Scientist: The target is the bacterial toxin 50 domain-containing protein from Staphylococcus pseudintermedius.

Target sequence: MKNNKGIKVELNPNKQNRHQLGHKLYEDYKKKNLQKGLPIPSYTELDNNELNSFIQQKTGSGRLIASDTGEWRNKEVIDFGKDIGKVNINGKFITTKWGIVHYSKTGTHVIPKKED

Starting binder sequence: QEDDEDDIEDQVEDMLDELEAMVESTEKGKEFLPAFLDQIMEMLGVKEDIAKRIKKEFEKEIEEGGKNMKIEDLIKILRKPLKKIIKAKKKQ

Folding the sequences together gives this model.
Amino acid sequence: MKNNKGIKVELNPNKQNRHQLGHKLYEDYKKKNLQKGLPIPSYTELDNNELNSFIQQKTGSGRLIASDTGEWRNKEVIDFGKDIGKVNINGKFITTKWGIVHYSKTGTHVIPKKED
Amino acid sequence: QEDDEDDIEDQVEDMLDELEAMVESTEKGKEFLPAFLDQIMEMLGVKEDIAKRIKKEFEKEIEEGGKNMKIEDLIKILRKPLKKIIKAKKKQ
Repeated sequence: MKNNKGIKVELNPNKQNRHQLGHKLYEDYKKKNLQKGLPIPSYTELDNNELNSFIQQKTGSGRLIASDTGEWRNKEVIDFGKDIGKVNINGKFITTKWGIVHYSKTGTHVIPKKED
Repeated sequence: QEDDEDDIEDQVEDMLDELEAMVESTEKGKEFLPAFLDQIMEMLGVKEDIAKRIKKEFEKEIEEGGKNMKIEDLIKILRKPLKKIIKAKKKQ
């Protein structure tokens, strides 16, 4: 798998707040989904500082997501070892310790994921 | 710094992750695919006539692939038109 150079590992609050329960950006995202008949999105409950600390601690320790040709997609599945939020599974919100970390040049963010 | 372009790509990838999770966990998850594509194309500013054509071609491929298509295959099919749209958007 390939690592993308220039990646900033620090959590980007503007990106993460789109997934934080109770944040205006999450409420906007939820509203757009509901308007299209899509389910309520998954969300994080662990605050940004704690998420950032776990990302710093666990970056590179998880499963890298790559394309069929082996190109890294700038995503990593990480077991945070602590409840980070809830995933919407068939209309039910299930607590999870797992997340997909998205990497970019402007920082990272985490989306809760069903346990591997 | 080009934060808007990075945000758009991140939002698309977020939605693809949510779609994958939903299809894996929901008996009728594949029924959400057209709505996800609609939302993504709306966010990217794709004109309605072009969006309808892309959606029709996507639905045709899903129908021809049948019940046995795995979510990974569906995401792969979806990524092709999305990558082209994102690339075109960055040039604007």

Every structure and outcome here is a prediction, with no binding measurements behind it.

What does E13P+Q39E do to the binder?

Colleague: It ranks far worse, so the starting sequence remains the working design. Binder E13, in helix 1, forms a salt bridge with target K75, while Q39, in helix 2, lies against target K32, K36 and L38 and hydrogen-bonds to N33. The mutant cannot be placed reliably on the target. Proline removes a charge and tends to break helices, making it a plausible cause, but the two changes are not separated.

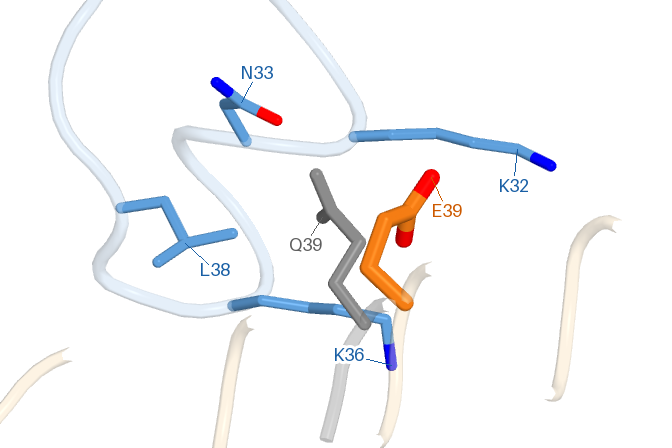
Q39E near target K32, N33, K36 and L38, with the old side chain gray, the new one orange and target residues blue. Here and below, any dashes link polar atoms that lie close in one sampled model; the discussion ignores those that don't recur across predictions.

Scientist: What about E13D+D14Y, both in helix 1?

Colleague: That mutant is a poorer predicted binder. Aspartate keeps the charge at 13 but is shorter, and it no longer holds target K75. Binder D14 has a salt bridge to target R18, hydrogen bonds to H19 and H109, and contact with I111. Tyrosine still touches R18 and both histidines, but keeps only the H19 hydrogen bond. Either lost salt bridge could contribute.

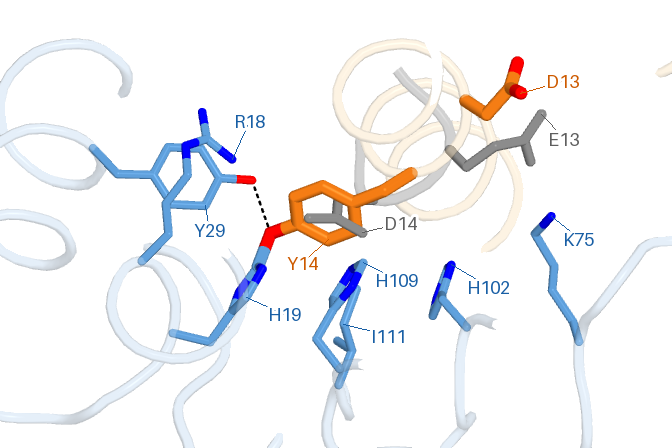
E13D+D14Y with target K75, R18, H19 and H109.

Scientist: And R79L, in helix 4?

Colleague: It ranks about the same and is not kept. Binder R79 rests against target R73 and near K75, putting like charges together. Leucine removes that pairing but makes no lasting contact itself. Perhaps the relief and the lost contact cancel, or neither matters much.

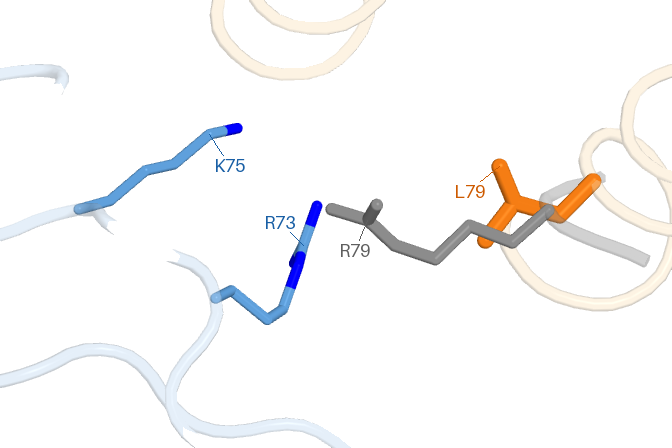
R79L beside target R73 and K75.

Scientist: How does D7A fare?

Colleague: The calculation is indifferent to it, so D7 stays. This helix 1 aspartate only grazes target K15, and alanine has no stable contact. At this stage there seems to be little to lose here.

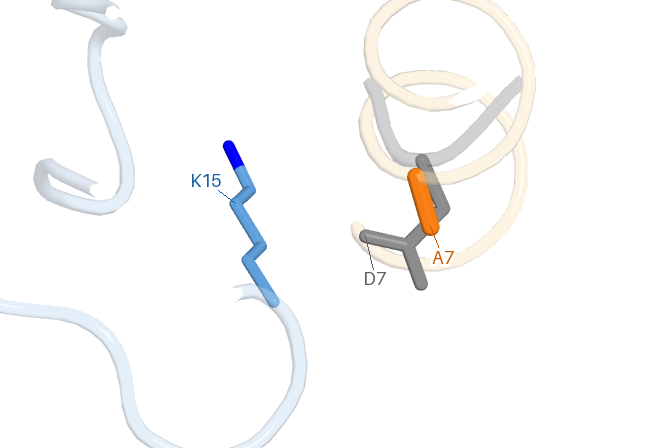
D7A near target K15.

Scientist: What happens with M22A?

Colleague: It ranks better and becomes the working design. Binder M22, near the end of helix 1, rests on target P39. Alanine keeps that contact, and its backbone now hydrogen-bonds to the backbone of target N90. Binder E18 also gains contact with target P41, and E24 with I89 and N90, while S25 leaves I89. The smaller side chain may let this end of the helix settle closer to the target.

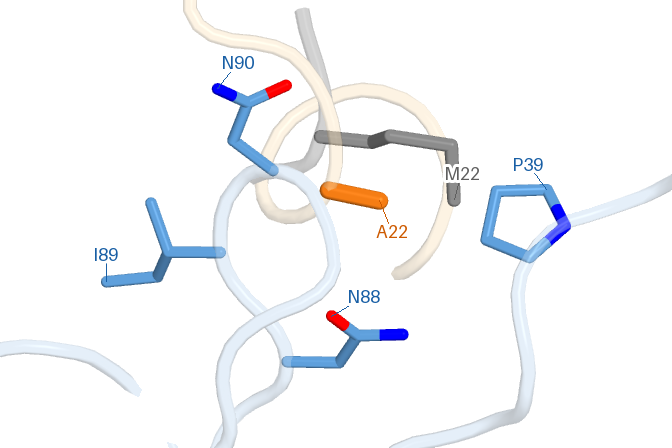
M22A among target P39, N88, I89 and N90.

Scientist: With A22 in place, what does D14I do?

Colleague: It is strongly disfavored by the calculation. Isoleucine touches target H109 and I111, but cannot make the aspartate's salt bridge to R18 or its hydrogen bonds to H19, H102 and H109. Binder D10 also loses its packing against target K15 and H109, and E18 its hydrogen bond to S42. The disturbance spreads along helix 1, possibly because isoleucine fits this polar site badly.

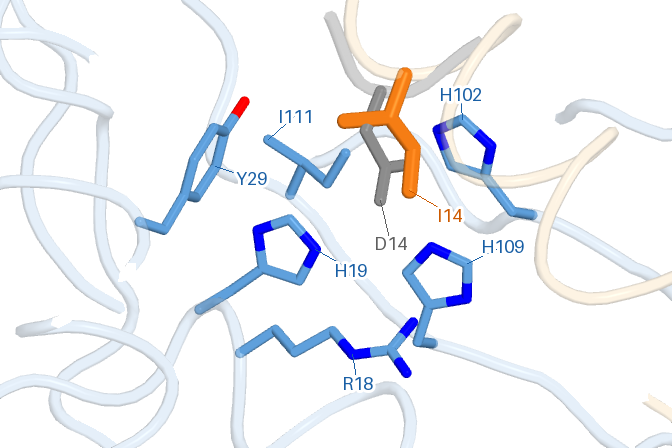
D14I facing target R18, H19, H102, H109 and I111.

Scientist: How about M15Q, one position along?

Colleague: The ranking hardly moves, and M15 stays. The methionine brushes target Y29, and glutamine lies against that ring more fully. The added contact brings no predicted benefit, suggesting that this position contributes little.

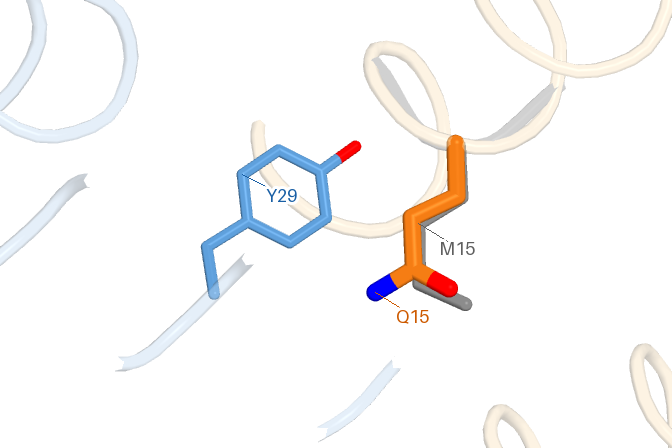
M15Q next to target Y29.

Scientist: What is the result for E13L?

Colleague: A much poorer predicted binder. Glutamate both lies along target K75 and pairs with its charge, whereas leucine only skims K75 and H102. Binder D6 also loses its hydrogen bonds to target S104 and T106. This single change isolates position 13, and because leucine suits helices, the missing acid is the likelier explanation. That fits the proline and aspartate mutants too, as neither shows the K75 salt bridge.

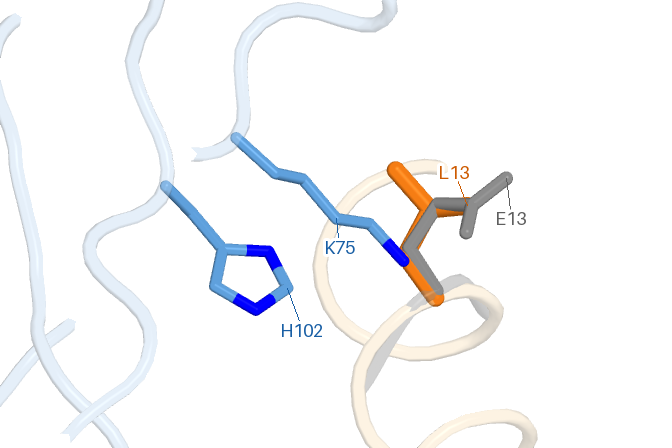
E13L with target K75 and H102.

Scientist: And F32Y, in helix 2?

Colleague: It is computed to be roughly neutral and is not carried forward. Both rings cover target L38 and P39, and the added hydroxyl finds no hydrogen-bond partner on the target. Binder E18 loses its hydrogen bonds to target S42, and A22 its contact with P39, without an evident cost.

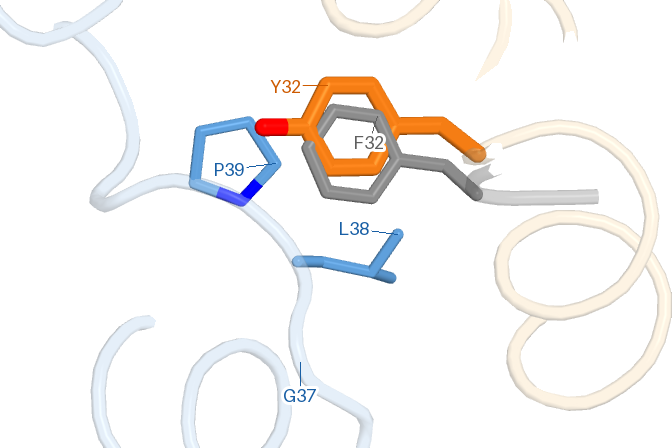
F32Y over target G37, L38 and P39.

Scientist: What does D14V give?

Colleague: It ranks level with the working design, which keeps D14. Valine touches target H19 and I111 but gives up the salt bridge and hydrogen bonds, just as isoleucine does. Those polar contacts therefore cannot be indispensable in the predictions. Size may matter, since valine is close to aspartate in bulk while isoleucine and tyrosine are larger, but the contacts alone do not explain so wide a gap.

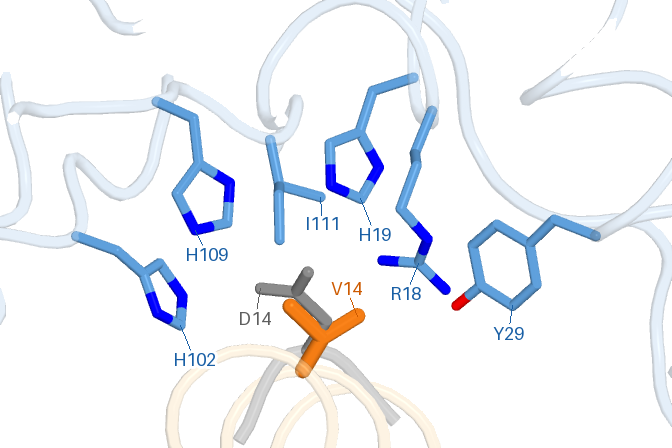
D14V facing target R18, H19, H109 and I111.

Scientist: What about F32Y+F36L?

Colleague: The pair is favored by the calculation, and both changes join the working design. Y32 covers target L38 and P39 as phenylalanine does. Further along helix 2, F36 only just reaches L38, while leucine sits against it. Binder L19 gains contact with target P39, and D38 forms a salt bridge with target K36. Since F32Y alone is neutral, the gain probably comes from F36L, by itself or together with the tyrosine. Replacing a rigid ring with a smaller side chain may let the nonpolar surfaces fit more snugly.

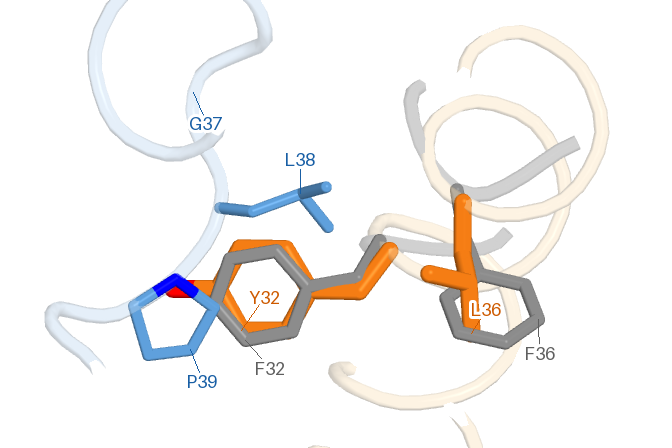
F32Y+F36L around target G37, L38 and P39.

Scientist: How does Q1N+Q39V compare with that?

Colleague: It is neither a better nor a poorer predicted binder, and is set aside. Position 1, at the binder's tip, stays clear of the target either way. Valine at 39 still contacts target K32 and K36 but cannot hydrogen-bond to N33, and the salt bridge from binder D38 disappears. Both polar links look dispensable here.

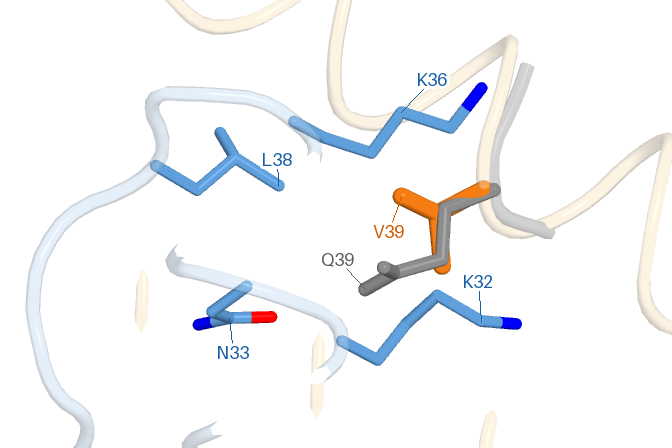
Q39V near target K32, N33, K36 and L38.

Scientist: And D6S+A22L?

Colleague: That combination is computed to be unfavorable. Binder D6, early in helix 1, pairs with target K15 and hydrogen-bonds to S104 and T106, and serine keeps none of this. Leucine at 22 touches target P39, V87 and N88, but the backbone hydrogen bond to N90 is gone, as it is with the similarly bulky methionine. Either end of the helix could account for the decline.

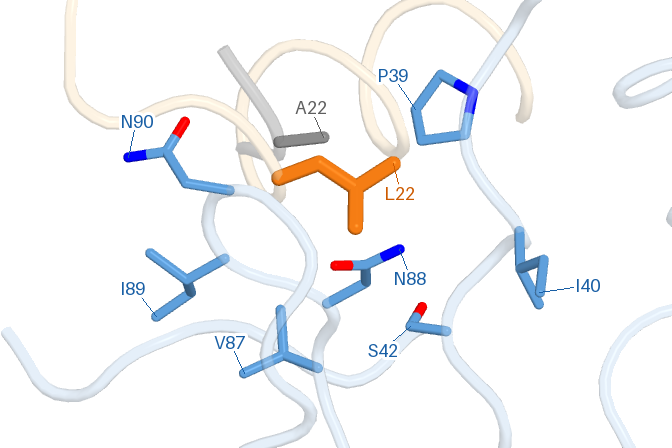
A22L among target P39, V87, N88 and N90.

Scientist: What comes of Q1T+E2Q?

Colleague: No real change in rank, so neither is kept. Position 1 again has no lasting contact, and position 2 only brushes target K105, whether charged or neutral. These residues appear too peripheral to matter much.

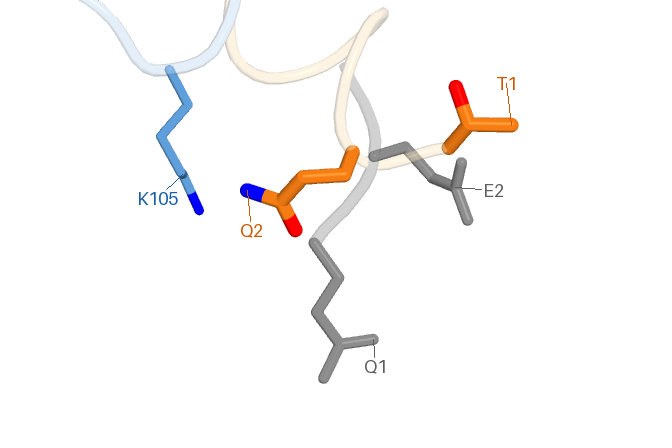
Q1T+E2Q near target K105.

Scientist: How does D17K+Y32H turn out?

Colleague: It ranks worse. Binder D17, in helix 1, forms a salt bridge with target K75, hydrogen-bonds to H102 and touches I100. Lysine loses all of that and brings a positive charge to an already positive area. Histidine at 32 still lies on target L38 and P39. The contacts point toward the charge reversal, although a cost from the more polar ring cannot be excluded.

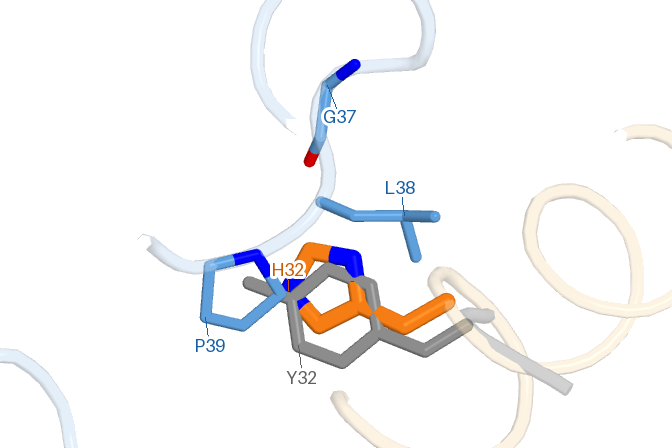
Y32H over target G37, L38 and P39.

Scientist: What does Q11L do?

Colleague: It gives a better predicted binder and enters the working design. Both side chains, in helix 1, lie against target R18. Leucine may suit the hydrocarbon stretch of that arginine, and it also favors helix formation. The nearby acids rearrange: binder D7 gains a salt bridge to target K15 and a hydrogen bond to T106, while D6 trades its bonds to K15, S104 and T106 for one to the backbone of K105. Which effect matters most is unclear.

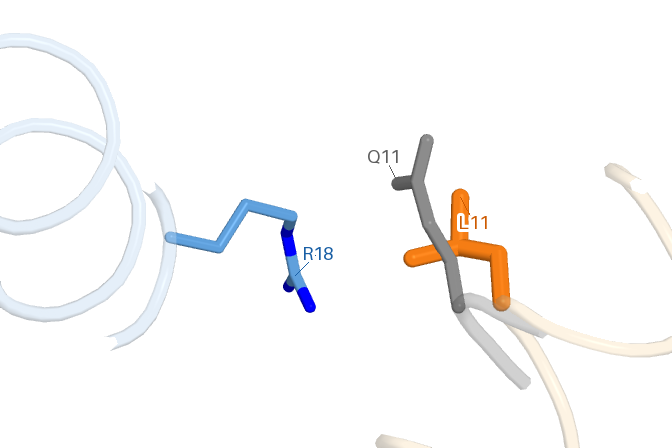
Q11L against target R18.

Scientist: And D3G?

Colleague: The calculation neither favors nor disfavors it, so D3 stays. The aspartate, near the start of helix 1, rests on target T106, which glycine scarcely reaches. That contact seems to add little.

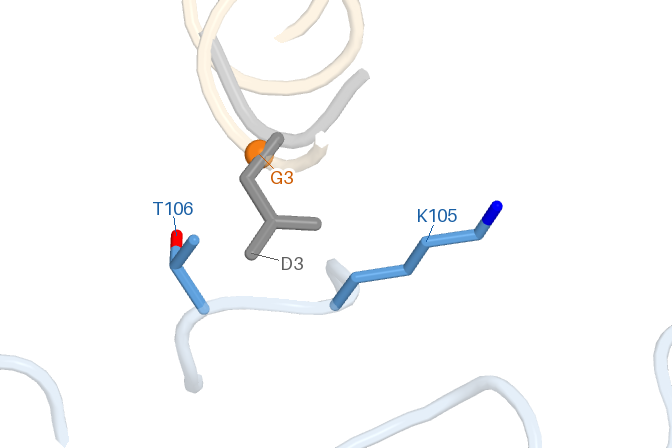
D3G near target K105 and T106.

Scientist: Which design comes out best overall?

Colleague: The one carrying Q11L+M22A+F32Y+F36L. It ranks far better than the start, and its interface is predicted with confidence.

Final binder sequence: QEDDEDDIEDLVEDMLDELEAAVESTEKGKEYLPALLDQIMEMLGVKEDIAKRIKKEFEKEIEEGGKNMKIEDLIKILRKPLKKIIKAKKKQ

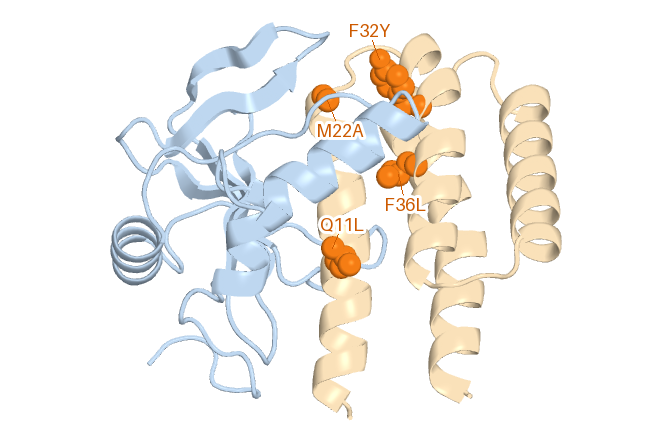
The final complex, with the target pale blue, the binder pale orange and side chains that differ from the start as orange spheres.

Scientist: So what does this target want from a binder?

Colleague: The predictions favor an acidic face on helix 1, matched to the target's lysines, arginine and histidines. Binder D7 and D10 meet target K15, D14 meets R18, H19 and H109, and E13 and D17 meet K75. The evidence is clearest for glutamate at 13, apparently for its reach as well as its charge. Position 14 seems to need a compact side chain, with aspartate or valine accepted. E18 adds hydrogen bonds to target S42.

The calculation also favors well-fitting nonpolar groups: leucine at 11 against target R18, and a small alanine at 22, where the backbone meets N90. Target L38 and P39 are covered by binder L19, A35, tyrosine or phenylalanine at 32, and leucine at 36. The first few residues and positions 15, 39 and 79 are more forgiving.

The things to avoid are losing the glutamate at 13, isoleucine at 14 and a long side chain at 22. Tyrosine at 14, lysine at 17 and serine at 6 also look unfavorable in the predictions, though each appears only alongside another change.